# Side-chain replacements in a nanobody against a Cro/CI family regulator

The target, a Cro/CI family transcriptional regulator from Pseudomonadota, or possibly one domain of it: MKELIAYLNQLEPDQRVDFCTRCGTSVGYIRKASSIGQRLGESLCINIERESNQLIRCETLRPDVDWGYIRNTAA

The starting binder, a 124-residue nanobody: QVQLQESGGGLVQPGSSLRLSCAASGFTFDKYFMHWVRQAPGKGPEWVSSIMGVLGLSNYATSVKGRFSISRDNPSKTLYLQMNSLRPEDSAVYYCAASKAVTPYGYYGEFDYRGQGTQVTVSS

Modelled complex:
Amino acid sequence: MKELIAYLNQLEPDQRVDFCTRCGTSVGYIRKASSIGQRLGESLCINIERESNQLIRCETLRPDVDWGYIRNTAA
Amino acid sequence: QVQLQESGGGLVQPGSSLRLSCAASGFTFDKYFMHWVRQAPGKGPEWVSSIMGVLGLSNYATSVKGRFSISRDNPSKTLYLQMNSLRPEDSAVYYCAASKAVTPYGYYGEFDYRGQGTQVTVSS
């Protein structure tokens, strides 16, 4: 989560809103999830990876998920 | 006045390594995403790599992943590209670029600043 928060903080305010909207979430949701230690859903993690041009990786957001298996077995 | 000054290019044999540098001035370096983009003769620009302003998170084009390494030193306002296992298809002018944001497709057309480039030639 600290990586995602640092990513958001690097963006200008309007760019934060645009990024989160493209992910299907909001800046407020992400900041609250970070504040209370709530895990992000897998779909949201995938959207964040795509919309950050892979600067923020699913493995970073959810290290408890075996992303390596999923990537190697997708058809 | 913004300046991006690339250096470290040259003529090398296949399999060689080179380290490119980009000295930045005139803007708040650590607040910008930094990028390497290359352009071979007769081709359009090709994105190579990007690195976040802090924490050093980075990404690479598939064609260079595992061979190239991007890094930055925020105190010295310098961006680097370590290029290993160079191939003839890596021959290009390499440009340093800076932007305030990234998008999945924005790298190819929307940098706030770009340098003049340094030539890398890998003999074939």
């Amino acid at each position: 989560m600290k990586e995602l928060i640092a990513y958001l903080n690097q963006l200008e305010p309007d760019q934060r809103v645009d990024f989160c909207t493209r992910c299907g979430t909001s800046v407020g949701y992400i900041r609250k999830a970070s504040s209370i230690g709530q895990r992000l859903g897998e779909s949201l993690c995938i959207n964040i990876e795509r919309e950050s041009n892979q600067l923020i990786r699913c493995e970073t957001l959810r290290p408890d998920v075996d992303w390596g298996y999923i990537r190697n077995t997708a058809a | 006045q913004v300046q991006l000054q690339e250096s470290g290019g040259g003529l090398v044999q296949p399999g060689s390594s080179l380290r490119l540098s980009c000295a930045a001035s005139g803007f708040t370096f650590d607040k910008y995403f930094m990028h390497w983009v290359r352009q071979a003769p007769g081709k359009g620009p090709e994105w190579v790599s990007s690195i976040m302003g802090v924490l050093g998170l980075s990404n690479y084009a598939t064609s260079v992943k595992g061979r190239f390494s991007i890094s930055r030193d925020n105190p010295s306002k310098t961006l680097y590209l370590q290029m290993n296992s160079l191939r003839p298809e890596d021959s290009a002018v390499y440009y340093c670029a800076a932007s305030k944001a990234v998008t999945p497709y924005g790298y190819y057309g929307e940098f706030d600043y770009r340098g003049q480039g340094t030539q890398v030639t890998v003999s074939s």

The site included the target's helical residues Glu3, Ala6, Tyr7, Gln10, Gln15, Arg22 and Arg50 to Ser52, along with its loop residues Leu11, Glu12 and Asn53 to Arg57. All three binding loops of the nanobody, CDR1 to CDR3, reached this surface.

Residues are numbered sequentially along each chain, not by an antibody scheme, and belong to the binder unless marked as the target's. All structures and binding effects here were predicted by computation, and none was measured.

## Mutant 1: histidine in place of Asn59

Asn59 in CDR2 hydrogen-bonded to the backbone of target Asn53 and lay against target Gln54. With histidine there, the complex was predicted to be less stable. No reliable binding arrangement emerged; perhaps the ring was too bulky so near the target's backbone. The starting design remained the running best.

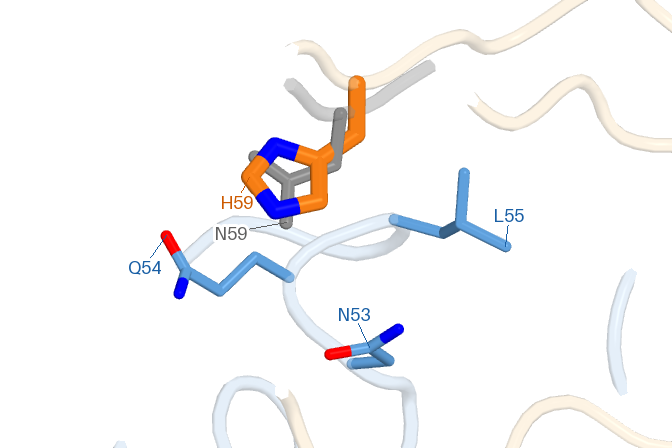
Histidine (orange) in place of Asn59 (gray), with target Asn53, Gln54 and Leu55 (blue). Only one of the repeated predictions is pictured each time, with dashes for its possible hydrogen bonds; the description keeps to bonds found in a majority of the models.

## Mutant 2: aspartate in place of Ser50, alanine in place of Ser58

Both CDR2 serines grazed target Leu55, and Ser58 also brushed target Gln54. Together, the replacements greatly weakened predicted binding, and the binder could not be placed with confidence. A charge beside leucine may have been costly, but neither change was tested alone.

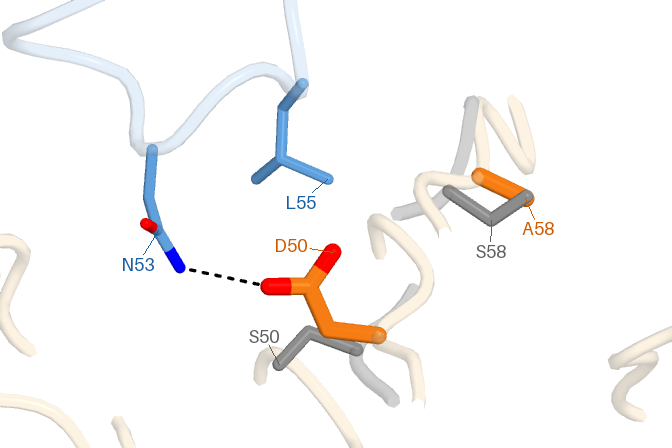
Aspartate and alanine in place of Ser50 and Ser58, with target Asn53 and Leu55.

## Mutant 3: tyrosines in place of Lys100 and Pro104

In CDR3, Lys100 formed a salt bridge with target Glu12, and Pro104 rested on target Glu51. Introducing both tyrosines brought a steep decline in modelled binding. The arrangement became uncertain, possibly through losing the charge pair, the stiffness of proline, or both.

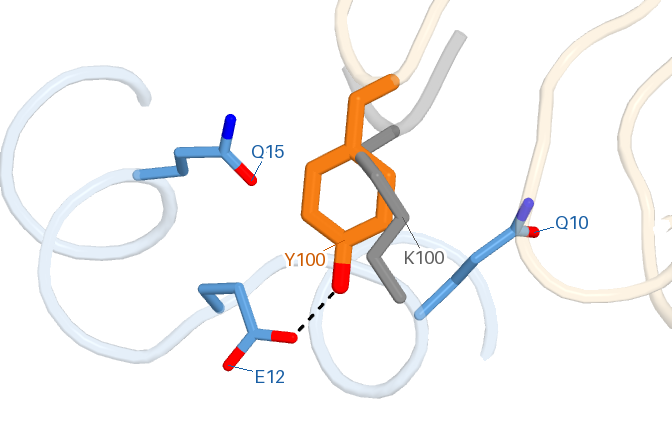
Tyrosine in place of Lys100, with target Gln10, Glu12 and Gln15.

## Mutant 4: phenylalanine in place of Leu57

Leu57 in CDR2 sat against target Glu3 and Leu55. Given phenylalanine, the binder was expected to bind far worse. No dependable complex formed in the prediction. Since both side chains are hydrophobic, size or shape was the likelier problem.

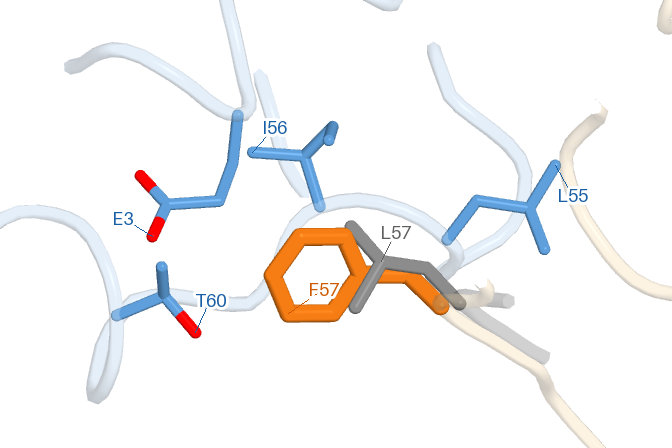
Phenylalanine in place of Leu57, with target Glu3, Leu55 and Ile56.

## Mutant 5: threonine in place of Asp30, leucine in place of Gly53

Asp30 in CDR1 skimmed target Gln10, to which Gly53 in CDR2 made a backbone hydrogen bond. With both replacements, the computed complex was much less stable. Its geometry was unresolved. Leucine may have crowded that bond, although threonine could also have contributed.

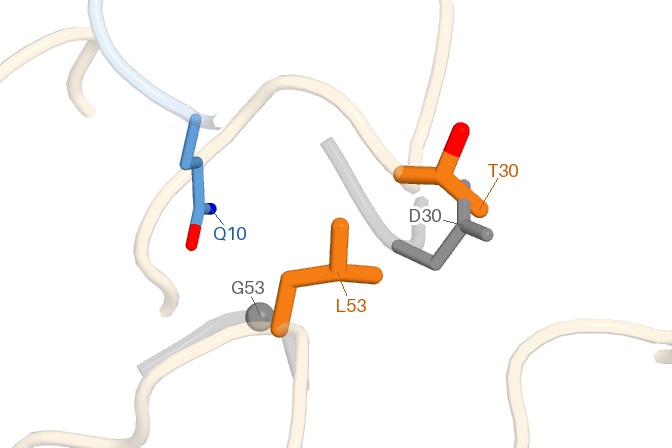
Threonine and leucine in place of Asp30 and Gly53, with target Gln10.

## Mutant 6: histidine in place of Val102

Val102 in CDR3 nestled among target Tyr7, Ser52 and Leu55. Histidine weakened predicted binding. It kept those neighbours, reached target Asn53 and hydrogen-bonded to the backbone of target Ser52, while Pro104 left target Glu51. The added bond apparently did not repay that loss or the burial of a polar ring.

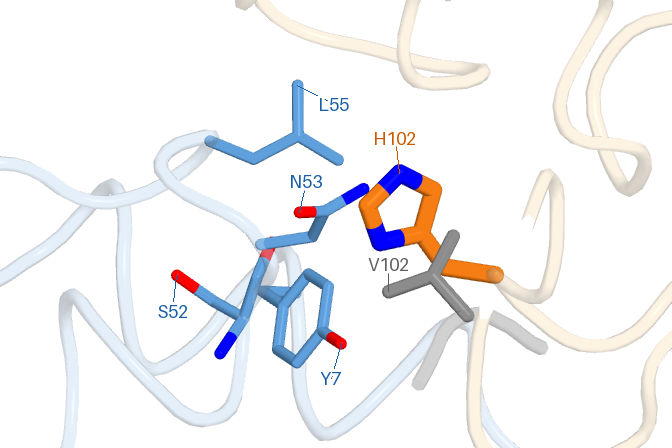
Histidine in place of Val102, with target Tyr7, Ser52, Asn53 and Leu55.

## Mutant 7: serine in place of Phe33, asparagine in place of Tyr107

Phe33 in CDR1 covered target Tyr7, Gln10, Leu11 and Leu55, while Tyr107 in CDR3 touched and hydrogen-bonded to target Asn53. Introducing the smaller residues produced a large drop in modelled binding. No trustworthy placement remained, plausibly because both aromatic surfaces were gone.

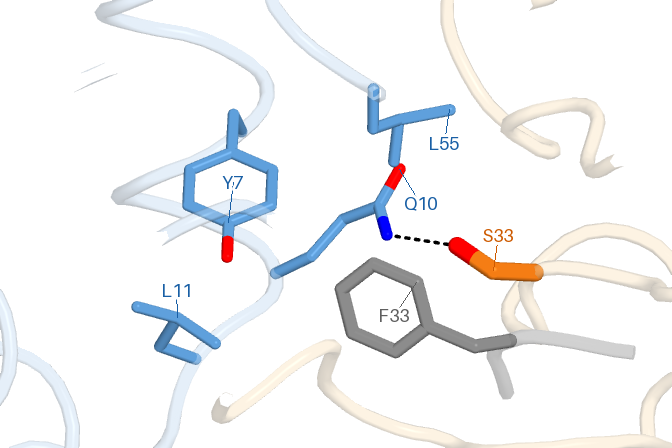
Serine in place of Phe33, with target Tyr7, Gln10, Leu11 and Leu55.

## Mutant 8: glycine in place of Ala101

Ala101 in CDR3 leaned on target Gln15. Given glycine, the binder was expected to bind worse. Only faint contact with target Leu11 and Gln15 remained, suggesting that alanine's methyl group filled useful space or steadied the loop.

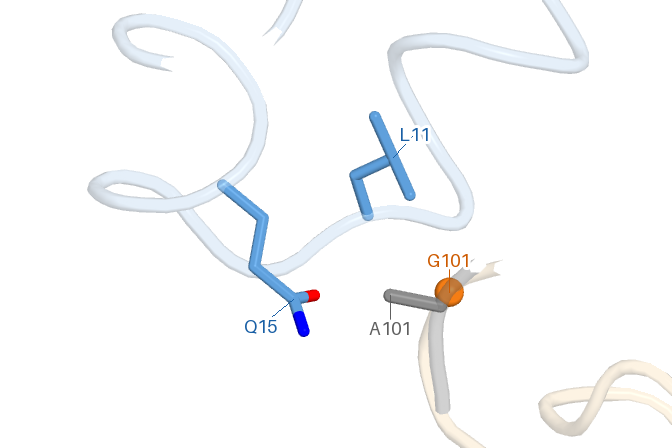
Glycine in place of Ala101, with target Leu11 and Gln15.

## Mutant 9: alanine in place of Val102

Val102 filled the space beside target Tyr7, Ser52 and Leu55. With alanine there, the complex was predicted to be less stable. Alanine merely brushed target Tyr7 and Leu11, and was probably too short to cover this largely hydrophobic patch.

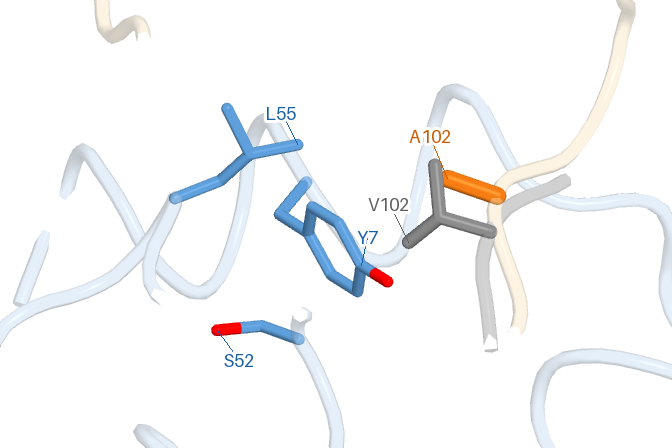
Alanine in place of Val102, with target Tyr7, Ser52 and Leu55.

## Mutant 10: leucine in place of Met52, histidine in place of Leu57

In CDR2, Met52 lay across target Ala6 and Tyr7, and Leu57 met target Glu3 and Leu55. The replacements sharply weakened computed binding and left no credible arrangement to inspect. Branched leucine may have fitted less well than flexible methionine, or a ring may again have been awkward at position 57.

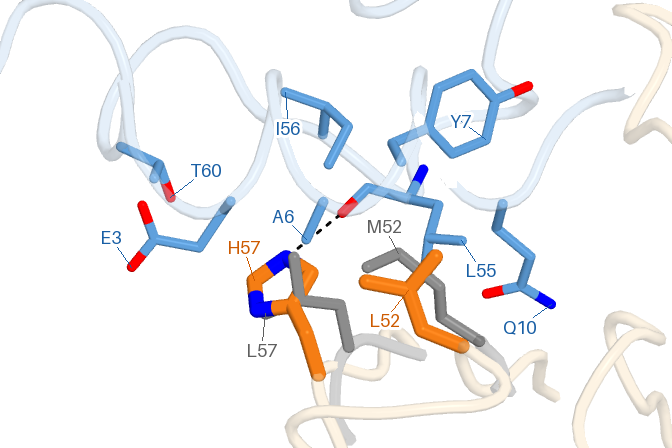
Leucine and histidine in place of Met52 and Leu57, with target Glu3, Ala6, Tyr7 and Leu55.

## Mutant 11: tryptophan in place of Val102

The compact Val102 touched target Tyr7, Ser52 and Leu55. Introducing tryptophan gave a severe decline in predicted binding, with no reliable placement. Alongside alanine and histidine, this suggested a space suited to a nonpolar group of about valine's size.

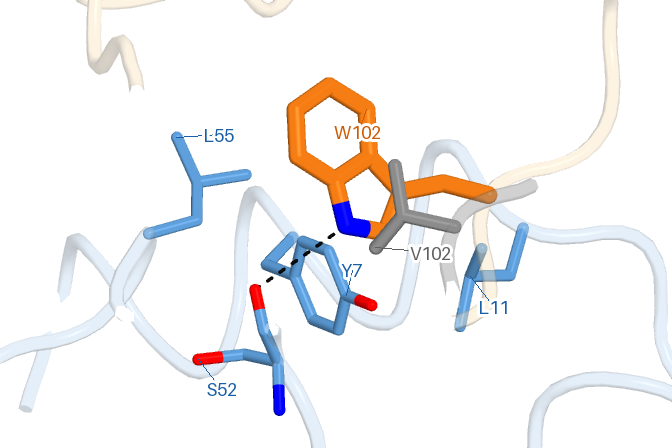
Tryptophan in place of Val102, with target Tyr7, Leu11, Ser52 and Leu55.

## Mutant 12: tyrosine in place of Thr103

Thr103 in CDR3 only just reached target Arg22, Glu51 and Asn53. Given tyrosine, the binder was expected to bind better. The ring settled against target Arg22 and Pro104 gained contact with target Arg50, although Lys31 lost its backbone hydrogen bond to target Gln10. Aromatic rings pair well with arginine's flat, charged end, which may explain the gain. This mutant became the running best.

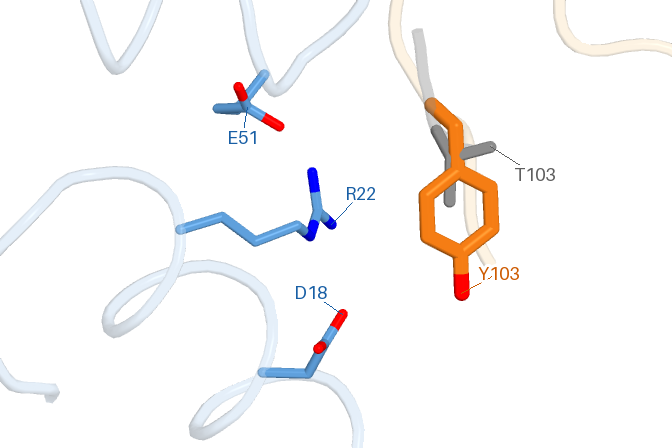
Tyrosine in place of Thr103, with target Asp18, Arg22 and Glu51.

## Mutant 13: arginine in place of Pro104

Pro104 now rested on target Arg50 and Glu51. With arginine there, the modelled complex was less stable than the running best. Arginine found no lasting partner, so proline's contacts were apparently lost without compensation.

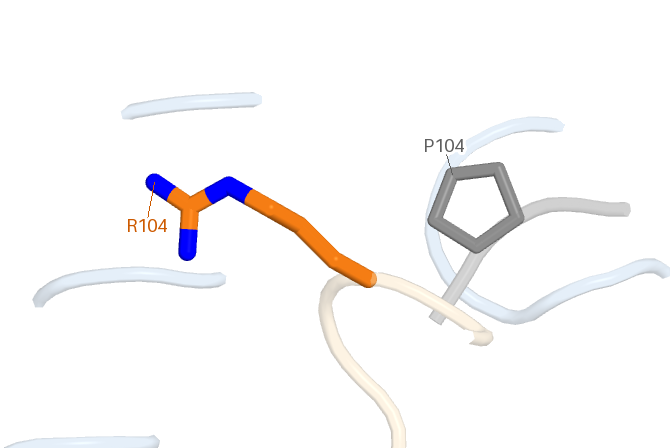
Arginine in place of Pro104, with the old binder overlaid on the new arrangement.

## Mutant 14: glycine in place of Ala101, alongside Tyr103

Ala101 still touched target Gln15. Glycine again weakened predicted binding, and only grazed target Leu11 and Gln15. Lys31 regained its bond to target Gln10, but Pro104 parted from target Arg50. The methyl group seemed useful in both backgrounds.

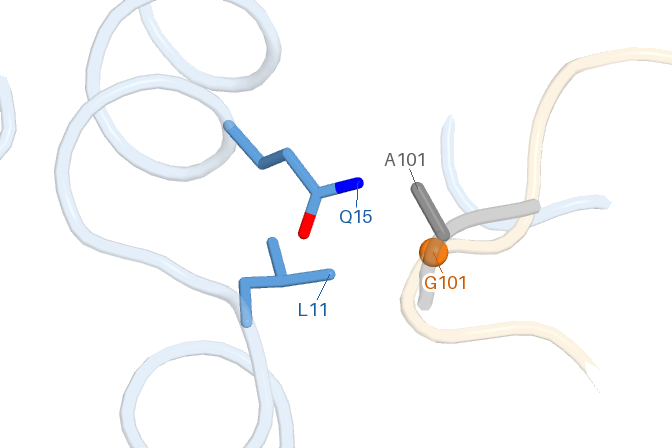
Glycine in place of Ala101, with target Leu11 and Gln15.

## Mutant 15: serine in place of Asn59, arginine in place of Pro104

Asn59 bonded to the backbone of target Asn53 and touched target Gln54, while Pro104 met target Arg50 and Glu51. Introducing serine and arginine together improved computed binding, and both joined Tyr103 in the running best.

Serine preserved asparagine's contacts, and framework residue Trp47 reached target Asn53. Arg104 formed a salt bridge with target Glu51 and lay against target Arg50 despite their like charges. Since arginine alone had been unfavorable, the shorter serine may have let the binder settle where arginine could engage. Serine was never tested alone.

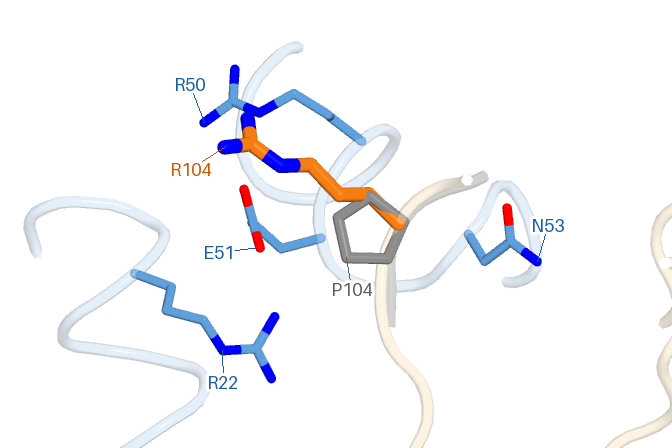
Arginine in place of Pro104, with target Arg22, Arg50, Glu51 and Asn53.

## Mutant 16: tyrosine in place of Leu57, glutamine in place of Tyr103

Leu57 contacted target Glu3, and Tyr103 target Arg22. Given both replacements, the binder was expected to bind far worse. Tyr57 added a hydrogen bond to target Glu3, but Gln103 lost target Arg22. Among other shifts, Val102 left target Leu55 and Arg104 left target Arg50. The lost packing probably outweighed the gains, though neither replacement could be blamed alone.

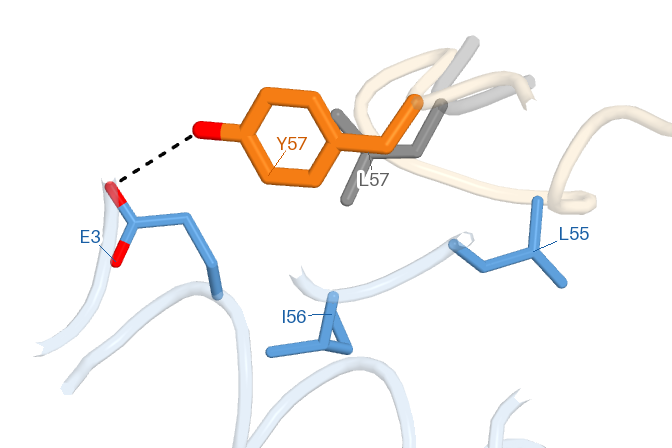
Tyrosine in place of Leu57, with target Glu3, Leu55 and Ile56.

## Mutant 17: serine in place of Gly53

Gly53 made a backbone hydrogen bond to target Gln10. With serine there, the complex was predicted to be more stable, and this became the running best. The bond persisted, while the binder's Leu55 lost contact with target Ala6. These contacts did not explain the gain; serine may have made CDR2 less flexible.

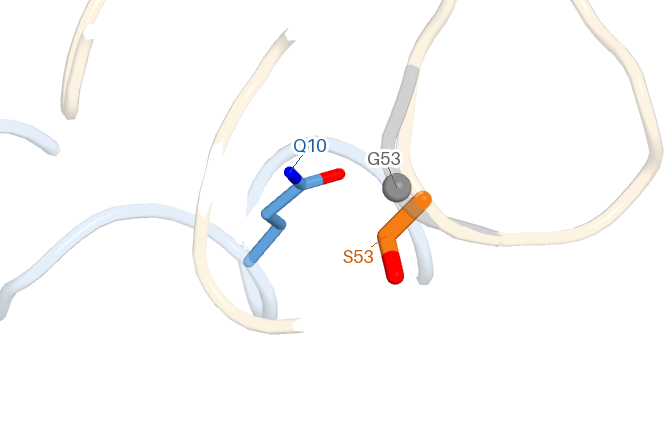
Serine in place of Gly53, with target Gln10.

## Mutant 18: glycine in place of Ser53, threonine in place of Tyr103

Ser53 bonded to target Gln10, and Tyr103 lay on target Arg22. Restoring both original residues weakened modelled binding. Glycine kept the backbone bond, but threonine only skimmed target Glu51 and Asn53. Met52 gained target Leu55 and Val102 gained target Ser52, apparently too little to offset undoing two favorable replacements.

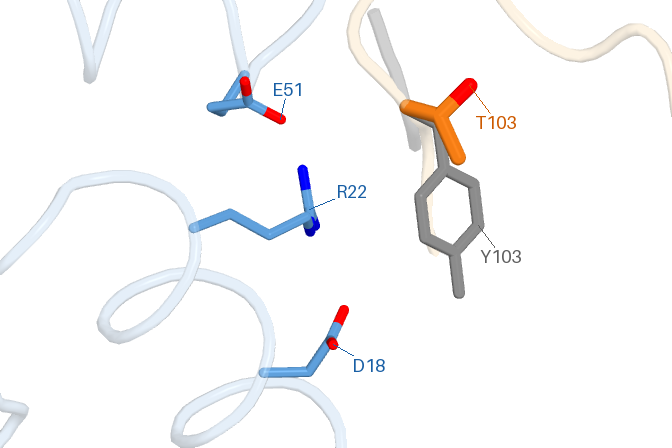
Threonine in place of Tyr103, with target Asp18, Arg22 and Glu51.

## Mutant 19: leucines in place of Phe33 and Tyr103

Phe33 spanned target Tyr7, Gln10, Leu11 and Leu55, while Tyr103 met target Arg22. Introducing both leucines caused a large decline in predicted binding. Leu33 retained only target Gln10, Leu103 lost target Arg22, and neighbouring contacts rearranged. Hydrophobicity alone seemed unable to replace the reach of one or both rings.

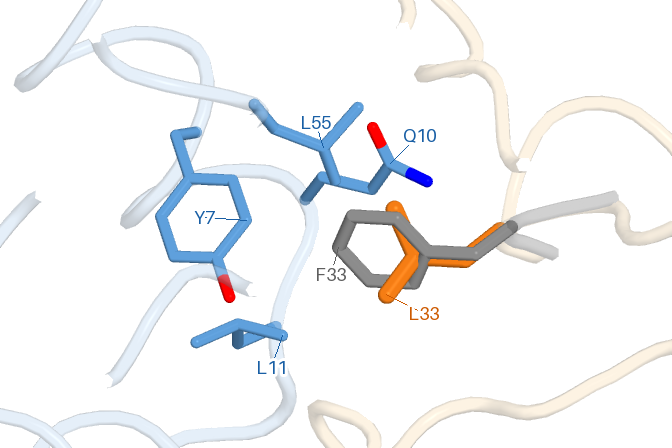
Leucine in place of Phe33, with target Tyr7, Gln10, Leu11 and Leu55.

## The final design

The overall best was mutant 17: QVQLQESGGGLVQPGSSLRLSCAASGFTFDKYFMHWVRQAPGKGPEWVSSIMSVLGLSSYATSVKGRFSISRDNPSKTLYLQMNSLRPEDSAVYYCAASKAVYRYGYYGEFDYRGQGTQVTVSS

It carried serines in place of Gly53 and Asn59, tyrosine in place of Thr103 and arginine in place of Pro104. It was predicted to bind far better than the start, with a confidently modelled interface. Arg104 still lay against target Arg50, but its salt bridge to target Glu51 was no longer evident.

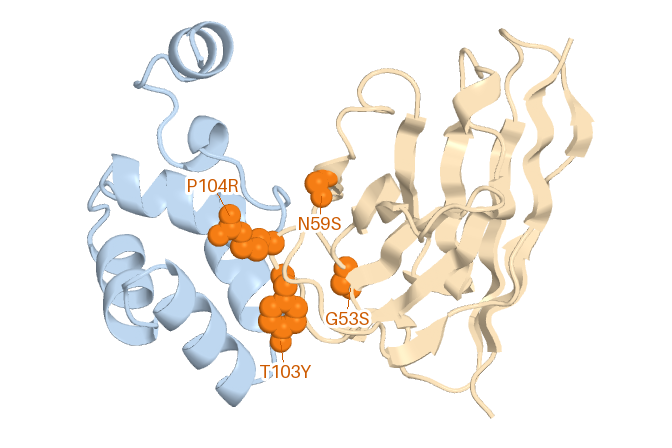
The whole final complex, with the target pale blue, the binder pale orange and the changed side chains as orange spheres.

## What this target wants from a binder

The predictions favored a closely fitted hydrophobic centre: aromatic Phe33 over target Tyr7, Leu11 and Leu55, compact Val102 beside target Leu55, and Ala101 against target Gln15. Leu57 suited the edge by target Glu3. Met52 on target Ala6 and Tyr7, and positive Lys100 opposite target Glu12, also stayed, though they, like Phe33, were changed only in pairs.

Around this centre, the predictions favored tyrosine at 103 against target Arg22 and small serines at 53 and 59, preserving hydrogen bonds to target Gln10 and Asn53. Arginine at 104 was favored only alongside Ser59.

They disfavored rings at 57, histidine at 59, glycine at 101, and smaller or bulkier residues at 102. Paired changes that removed the ring at 33 or 103, or put aspartate at 50 or leucine at 53, also fared poorly. An extra hydrogen bond did not improve predicted binding when it came with lost packing in mutants 6 and 16.